# Designing a minibinder for Legionella CheW

How does a small protein grip a surface that is both oily and charged? This site on the Legionella chemotaxis protein CheW sets strands rich in leucine, isoleucine and valine beside lysines and a glutamate. A binder must cover the nonpolar side chains while giving nearby charges and backbone groups suitable partners.

Target sequence: MLPKNLTVLHFLLHDTQVCMDLRYIEKILPLPMLEIVPSCPVYFAGLMNLKNKCIPVLDLAICTGLTRNEEYPINIPILLCSDKTHQIGFIVDKVLGLSTIDEKQIEIQEELTSNNSPFLGAVTLETGVSLLLNINWVFALKLTQEISQLSTNHE

Starting binder, 93 residues: GLTREDFEEIYERLKEVVEEAGQEFEEFDEDKFFIYEDDSDDINFLLIMIDKSLLSEEEVLDFIEWLKENFPAFRKFEFYVTDDDYLIYLKKQ

Here is the predicted structure of the unmutated complex.
């Protein structure tokens, strides 16, 4: 259920504009040195140590079905996100800015509303379209929950 | 337009405001504040995150007034509060 007015952060995954509800974003950080964990999916970039917590870092482009063949640029942004029980860092390619949108500006696609889709719909802007991320889909990734449990044990 | 020197001026002013508020300013502590910019030659927006432990809301609003006075190229100033941070969004258009 989306609120009547929604403030979103817009960002790029490769060349695709995506946005996310600002309420899930705790901080925006540059990518630090990551600790690599063996036998993890390709979307898992590693663990970051933040204030004595090990936080899993995921490549959001790969999570949504894109590929990455290059090393991360220095200081590529991470969106530190929380659903009140889990903290996850998401690598995005570029931050574009914020906007406050009316729920009527969001066009829900029937094929995008399932729990199997990374996106809830599309937001139409003067500059183009921004796909609204289904954050619950990302937090529901099974291995993400298992990696979260491991990071709390490394303190 | 805004330049890298303008970005540095904003950073130094934020450091001064934090020190005037009685907080120790740690070098390179991205947990406490972070300024994100587009990477164009003519900066179109800035996104500034400031940990609530550094400044009160009134001190952040005063900093926003300083930004408005010193950087009139920015036309919109938006202020948001997350659980742990203040977020300032500045854009030219």
């Amino acid at each position: 259920m989306l609120p009547k007015n929604l403030t979103v952060l817009h960002f790029l995954l490769h060349d695709t504009q995506v946005c996310m509800d600002l309420r899930y974003i705790e901080k925006i950080l540059p990518l630090p040195m990551l600790e690599i964990v063996p036998s993890c999916p390709v979307y898992f970039a590693g663990l970051m140590n933040l204030k004595n917590k090990c936080i899993p870092v995921l490549d959001l482009a790969i999570c949504t079905g894109l590929t990455r063949n290059e090393e991360y640029p220095i200081n590529i942004p991470i969106l530190l996100c929380s659903d009140k029980t889990h903290q996850i860092g998401f690598i995005v390619d570029k931050v574009l800015g914020l906007s406050t949108i009316d729920e009527k500006q969001i066009e829900i696609q029937e094929e995008l509303t399932s729990n199997n889709s990374p996106f809830l719909g599309a937001v139409t802007l003067e500059t183009g379209v921004s796909l609204l991320l289904n954050i619950n889909w990302v937090f529901a990734l099974k291995l993400t929950q298992e990696i979260s449990q491991l990071s709390t044990n490394h303190e | 337009g805004l330049t890298r020197e303008d970005f540095e001026e904003i950073y130094e002013r934020l450091k001064e405001v934090v020190e005037e508020a009685g907080q120790e300013f740690e070098e390179f502590d991205e947990d406490k504040f972070f300024i994100y910019e587009d990477d164009s030659d003519d900066i179109n927006f800035l996104l500034i995150m400031i940990d609530k432990s550094l400044l009160s809301e009134e001190e952040v609003l005063d900093f926003i007034e300083w930004l408005k006075e010193n950087f009139p190229a920015f036309r919109k100033f938006e202020f948001y509060v997350t659980d742990d941070d203040y977020l300032i969004y500045l854009k030219k258009q």

The structures and binding effects described here, however plausible, are computed rather than measured. Each round mutates the parent sequence, the best binder so far, and is compared with it. Mutations come in threes, so single contributions can only be inferred. Residues belong to the binder unless marked as the target's.

## Round 1: Glu30Leu/Leu47Gln/Tyr89Val

Does Glu30Leu/Leu47Gln/Tyr89Val favour binding or disfavour it?

Prediction: Disfavours it strongly, leaving no reliable complex.

In the parent, Glu30 touches target Pro30, Leu47 meets target Leu98, and Tyr89 covers target Gly97 and Leu98, hydrogen-bonding to the latter's backbone. Glutamine brings polarity to an oily patch, and valine lacks tyrosine's reach and hydroxyl.

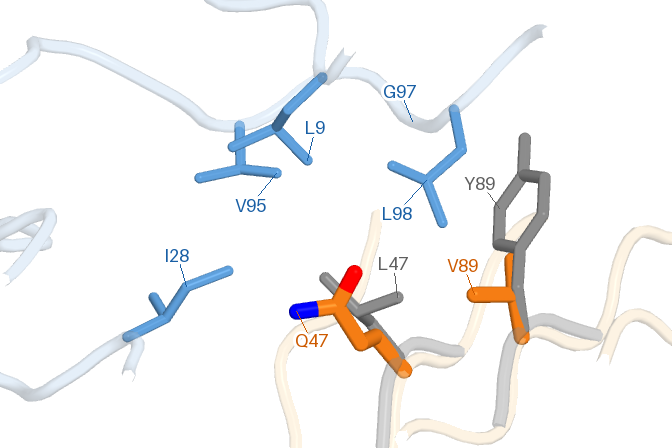
Leu47Gln and Tyr89Val overlaid on the parent's pose near target Gly97 and Leu98, with old side chains gray, new ones orange and target residues blue. Throughout, dashed lines are the polar contacts of just the one model drawn; the discussion ignores those that don't recur across predictions.

## Round 2: Asp31Glu/Tyr36Arg/Tyr89Arg

Could Asp31Glu/Tyr36Arg/Tyr89Arg boost binding?

Prediction: No, it likely reduces binding sharply.

No dependable pose emerges. Asp31, beside target Leu50 and Lys51, merely lengthens. The arginines probably matter more, replacing rings that lie against nonpolar surface: Tyr36 at target Pro77 and Val95, and Tyr89 at target Leu98.

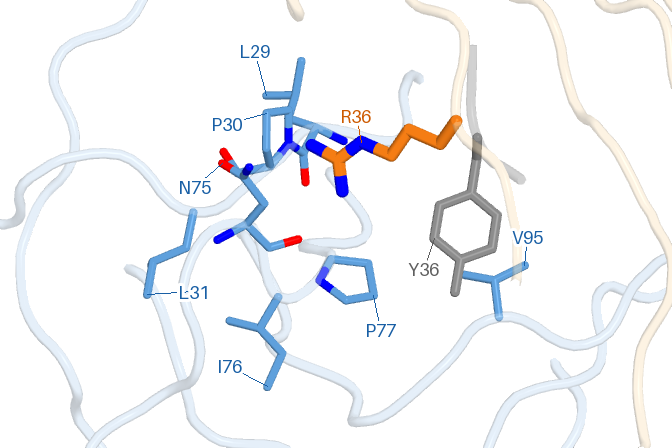
Tyr36Arg overlaid on the parent's pose near target Pro77 and Val95.

## Round 3: Glu37Pro/Met49Phe/Tyr80His

In your opinion, does Glu37Pro/Met49Phe/Tyr80His push affinity up or down?

Prediction: Up.

Phe49 keeps methionine's contacts with target Lys27 and Ile28 and adds target Glu26, perhaps because a ring covers more of that strand. His80 retains target Leu22 and Leu98 but leaves target Thr7. Loop position 37 has no lasting contact either way. This becomes the parent sequence.

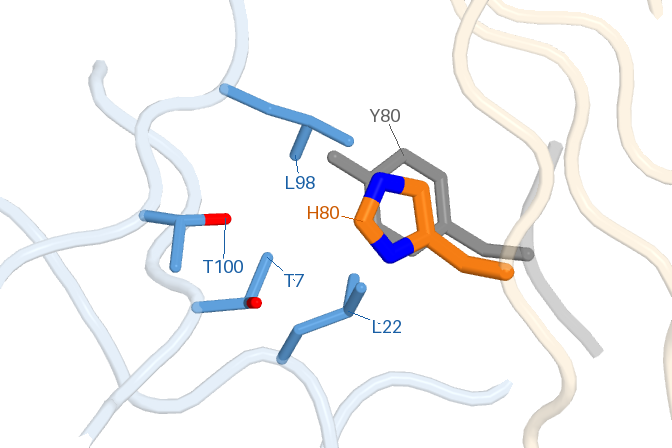
Tyr80His beside target Thr7, Leu22 and Leu98.

## Round 4: Asn44Lys/Leu47Phe/Asp85Asn

May I ask whether Asn44Lys/Leu47Phe/Asp85Asn is bad news for binding?

Prediction: No, it's good news.

Leu47 reaches only target Leu98, whereas Phe47 also meets target Leu9, Ile28, Val95 and Gly97, apparently filling a nonpolar hollow. Asp85 only grazes target Glu26, a like charge; neutral Asn85 hydrogen-bonds to it. Thr82 and Asp83 also gain bonds to that glutamate, while Phe49 loses touch with it. Position 44 makes no persistent contact. All three mutations carry forward.

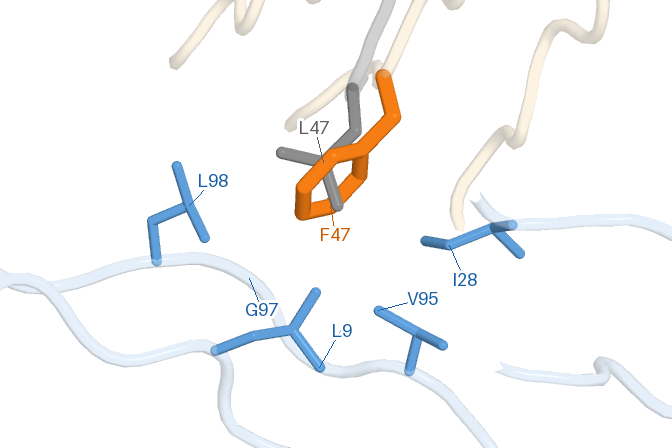
Leu47Phe among target Leu9, Ile28, Val95, Gly97 and Leu98.

## Round 5: Lys32Val/Phe33Ser/Leu61Glu

Is Lys32Val/Phe33Ser/Leu61Glu expected to increase affinity?

Prediction: Yes, an increase is expected.

Phe33 has no stable contact, but little Ser33 hydrogen-bonds to the backbone of target Ile28. Glu30 gains contacts with target Leu50 and Lys51, while Phe34 and Tyr36 shed some packing, suggesting that this edge resettles. Positions 32 and 61 hold no target contact before or after. This variant is the new parent.

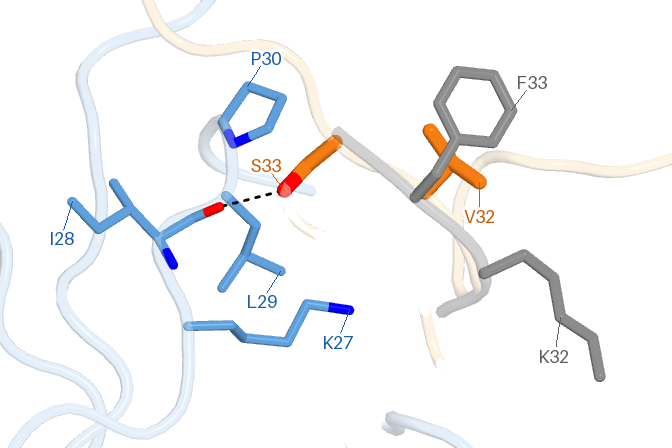
Phe33Ser and Lys32Val beside target Lys27 to Pro30.

## Round 6: Asp39Arg/His80Lys/Tyr89Thr

Does Asp39Arg/His80Lys/Tyr89Thr favour binding or disfavour it?

Prediction: Disfavours it heavily, and the pose becomes uncertain.

Arginine reverses the charge of Asp39, which forms a salt bridge with target Lys94. Lysine replaces the ring resting on target Leu22, and threonine is probably too short to reproduce Tyr89's bond.

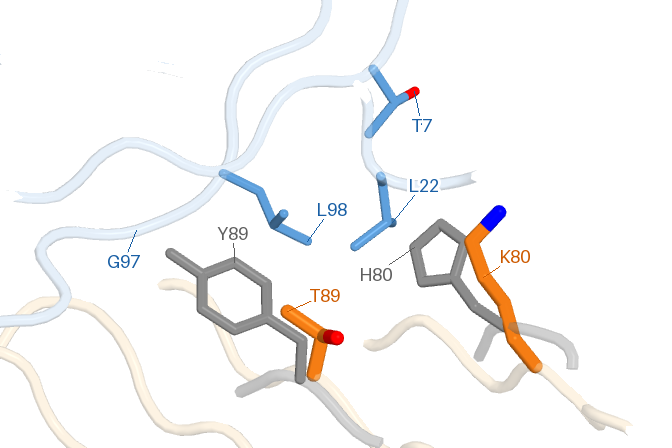
His80Lys and Tyr89Thr near target Leu22, Gly97 and Leu98.

## Round 7: Phe45Leu/Asn85Tyr/Lys91Trp

Could Phe45Leu/Asn85Tyr/Lys91Trp strengthen binding?

Prediction: No, it likely weakens binding greatly.

No trustworthy complex forms in the model. Leucine offers less surface than Phe45 to target Val95 and Leu96. Tyrosine removes the amide that suits target Glu26, and tryptophan adds bulk where Lys91 just brushes target Leu98.

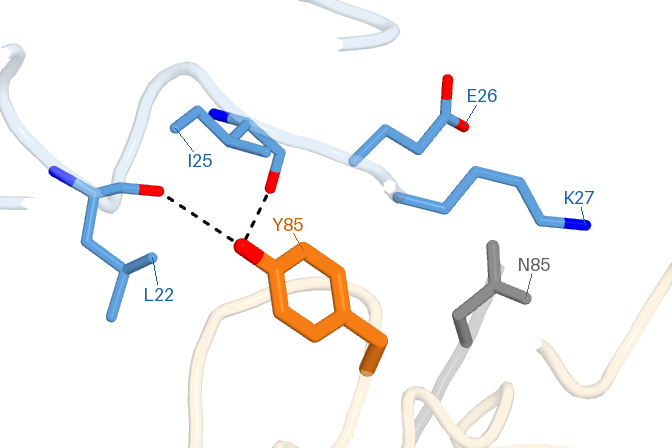
Asn85Tyr beside target Glu26 and Lys27.

## Round 8: Asp51Tyr/Glu78Met/Tyr89Asn

Would you say Asp51Tyr/Glu78Met/Tyr89Asn pushes affinity up or down?

Prediction: Far down, with no convincing pose.

Tyrosine cannot keep Asp51's salt bridge to target Lys51, while Glu78, which only skims target Leu98, has little to lose. Asn89 can form hydrogen bonds but presumably cannot match tyrosine's reach or packing.

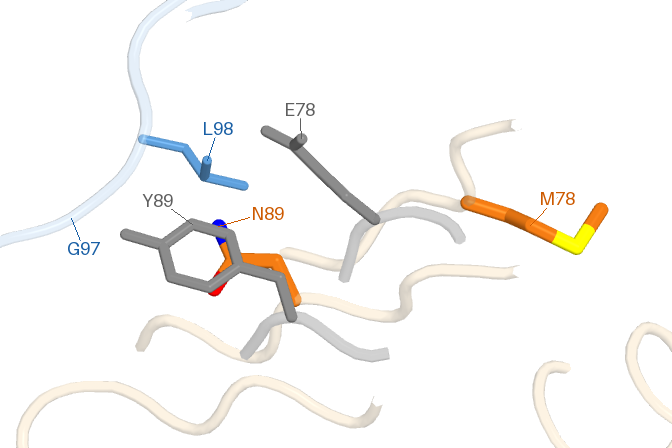
Tyr89Asn and Glu78Met near target Gly97 and Leu98.

## Round 9: Ile35Arg/Asp39Glu/Tyr89Val

Is Ile35Arg/Asp39Glu/Tyr89Val bad news for binding?

Prediction: Yes, very bad news.

The binder finds no assured placement. Glu39 preserves the charge facing target Lys94, so suspicion falls elsewhere: arginine replaces an isoleucine nestled against target Ile28, Leu29 and Val95, and the Tyr89 ring is gone.

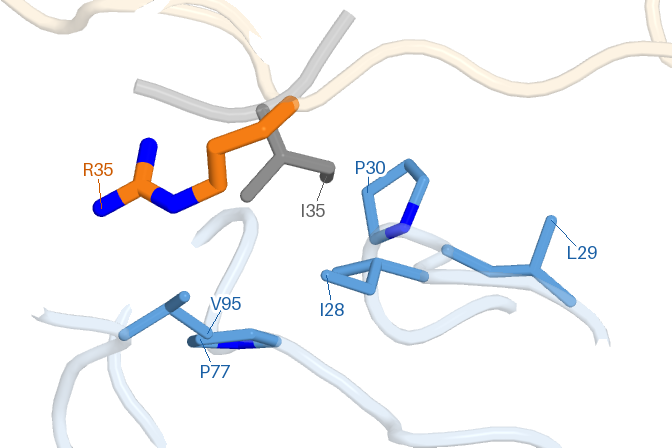
Ile35Arg near target Ile28, Leu29 and Val95.

## Round 10: Asp39Asn/Phe45Leu/Asp83Tyr

Is Asp39Asn/Phe45Leu/Asp83Tyr expected to increase affinity?

Prediction: No; a large decrease is expected.

Neutral Asn39 loses the bridge to target Lys94. Leu45 releases target Val95 and scarcely reaches target Leu96. Tyr83 trades bonds with target Glu26 and Lys84 for a backbone bond to target Arg23 and packing on target Arg23, Tyr24 and Lys84, which apparently cannot offset the losses.

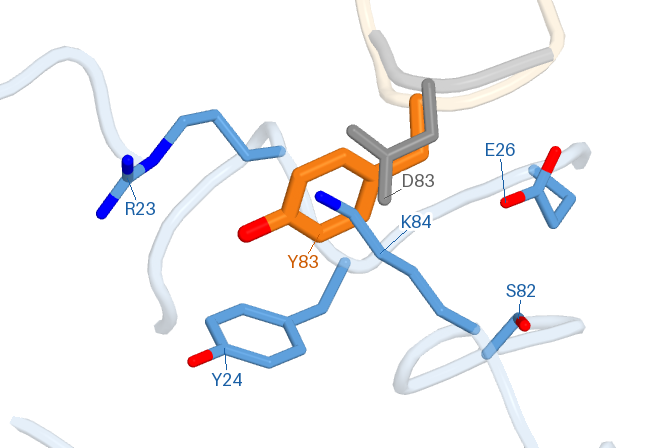
Asp83Tyr near target Arg23, Tyr24 and Lys84, with the parent overlaid on the new pose.

## Round 11: Phe45Leu/Phe49Arg/Asn85Thr

Does Phe45Leu/Phe49Arg/Asn85Thr favour binding or disfavour it?

Prediction: Disfavours it markedly, with no credible pose.

Position 45 again loses its ring. Arg49 brings positive charge to a spot against target Lys27 and Ile28, and threonine may not reproduce Asn85's bonds to target Glu26.

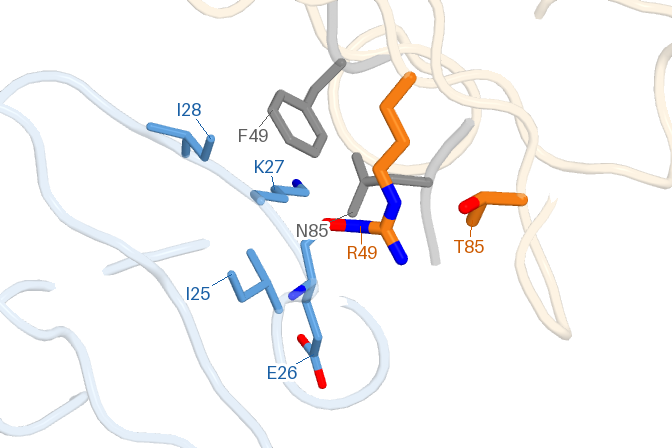
Phe49Arg and Asn85Thr beside target Ile25 to Ile28.

## Round 12: Phe47Met/Asp51Ser/Leu87Phe

Could Phe47Met/Asp51Ser/Leu87Phe boost binding?

Prediction: No, it likely reduces binding substantially.

Slimmer Met47 keeps most of phenylalanine's neighbours but misses target Ile28, and Ser51 forfeits the bridge to target Lys51. Phe87 meets target Leu22 as leucine does, so its extra bulk finds no new partner.

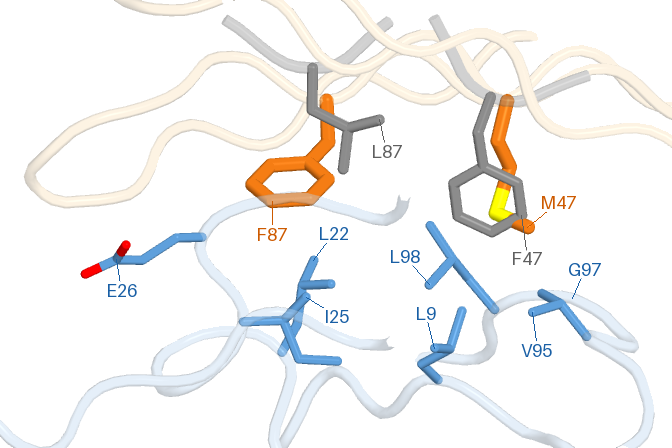
Phe47Met and Leu87Phe near target Leu9, Leu22 and Leu98.

## Round 13: Ser33Phe/Thr82His/Asp84His

In your view, does Ser33Phe/Thr82His/Asp84His push affinity up or down?

Prediction: Neither direction, it seems.

Phe33 swaps serine's hydrogen bond for packing on target Lys27, Leu29 and Pro30. His82 gives up threonine's bond to the target Glu26 side chain but adds target Leu22 and the target Ile25 backbone. His84 removes a like charge beside target Glu26, while Glu30 and Ile35 lose contacts. Gains and losses may cancel, and the parent stays.

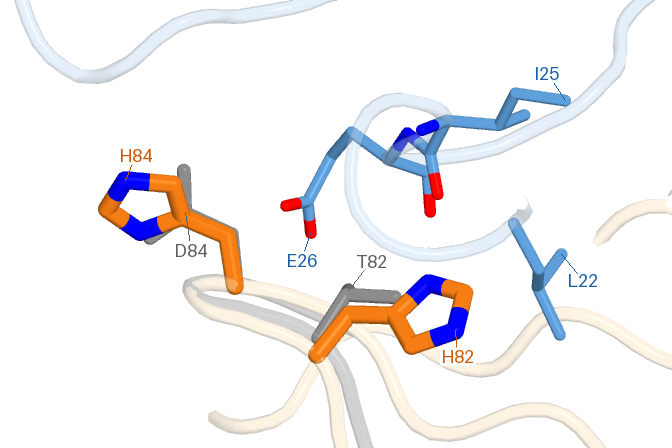
Thr82His and Asp84His near target Leu22, Ile25 and Glu26.

## Round 14: Asp31Pro/Asp83Gln/Leu87Val

Might Asp31Pro/Asp83Gln/Leu87Val be bad news for binding?

Prediction: Yes, decidedly bad news.

Pro31 and Gln83 are uncharged, losing salt bridges to target Lys51 and Lys84 respectively. Position 83 also drops its backbone bond to target Glu26, and shorter Val87 no longer holds target Leu22.

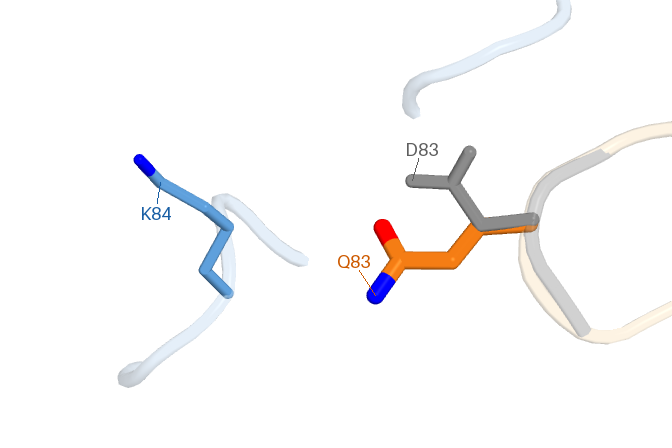
Asp83Gln near target Lys84, with the parent overlaid on the new pose.

## Round 15: Glu30Asp/Phe47Tyr/Phe49His

Is Glu30Asp/Phe47Tyr/Phe49His expected to increase affinity?

Prediction: No; a steep decrease is expected.

Modest as these changes look, the pose becomes unreliable. Tyr47 would push a hydroxyl into the nonpolar hollow, His49 offers a more polar ring to target Ile28, and Asp30 may fall short of Glu30's bond to the target Lys51 backbone.

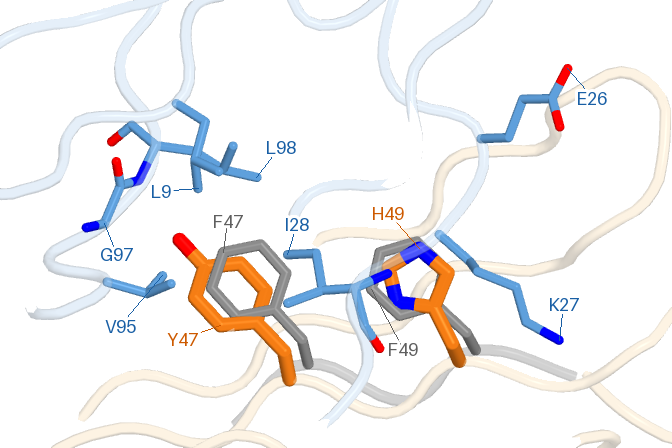
Phe47Tyr and Phe49His near target Leu9, Lys27, Ile28 and Leu98.

## Round 16: Glu30Arg/Ile35Lys/Phe47Met

Does Glu30Arg/Ile35Lys/Phe47Met favour binding or disfavour it?

Prediction: Disfavours it strongly.

Arg30 loses target Leu50 and the bond to target Lys51, whose charge it now shares. Lys35 exchanges target Leu29 for target Pro77, bringing charge to nonpolar surroundings. Met47 again misses target Ile28, and Thr82 lets go of target Glu26.

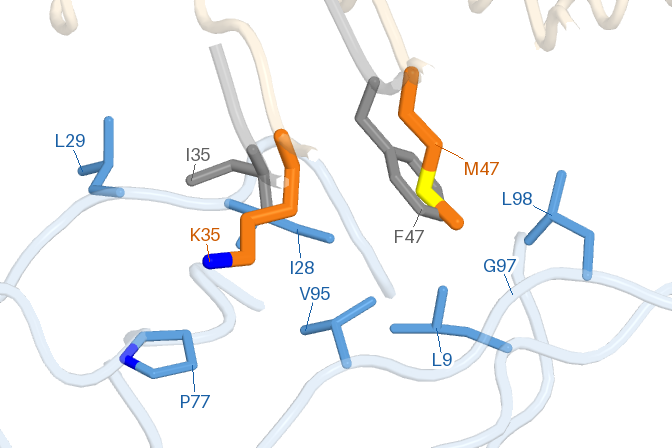
Phe47Met and Ile35Lys near target Ile28, Leu29, Pro77 and Val95.

## The resulting binder

The best design is that of round 5, combining the mutations of rounds 3, 4 and 5. It has a confidently modelled interface and is predicted to bind far better than the starting binder.

Final sequence: GLTREDFEEIYERLKEVVEEAGQEFEEFDEDVSFIYPDDSDDIKFLFIFIDKSLLSEEEVEDFIEWLKENFPAFRKFEFHVTDDNYLIYLKKQ

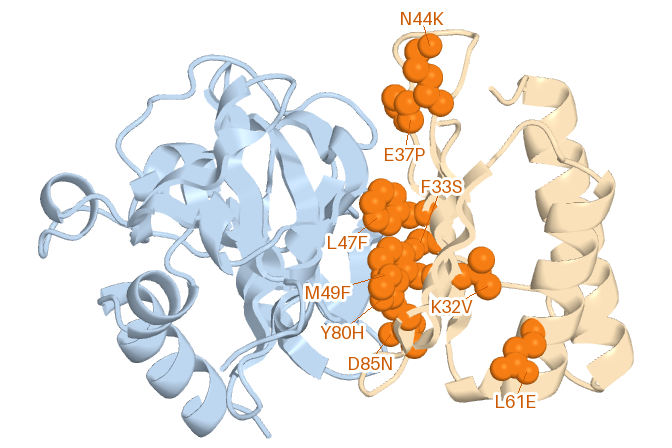
The final complex, with CheW pale blue, the binder pale orange and side chains that differ from the start as orange spheres.

## What does CheW want from a binder?

The predictions favour a nonpolar, largely aromatic centre: Phe47 in the hollow between target Leu9, Ile28 and Leu98, Phe45 on target Val95 and Leu96, and Phe49 on target Lys27 and Ile28. Ile35 adds packing on target Leu29, while His80 and Leu87 cover target Leu22. Tyr89 supplies both a ring and a bond to the target backbone, and every variant replacing it loses a reliable pose, though always alongside other mutations.

At the rim, they favour acids facing the target's lysines: Glu30, Asp31 and Asp51 at target Lys51, Asp39 at target Lys94, and Asp83 at target Lys84. Target Glu26 suits neutral hydrogen-bond donors such as Asn85 and Thr82. Positions 33, 82 and 84 appear tolerant, at least when changed together.

The changes to avoid, on these predictions, are shrinking the central rings, placing charges or hydroxyls in the nonpolar core, and neutralising or reversing the acids that pair with lysines.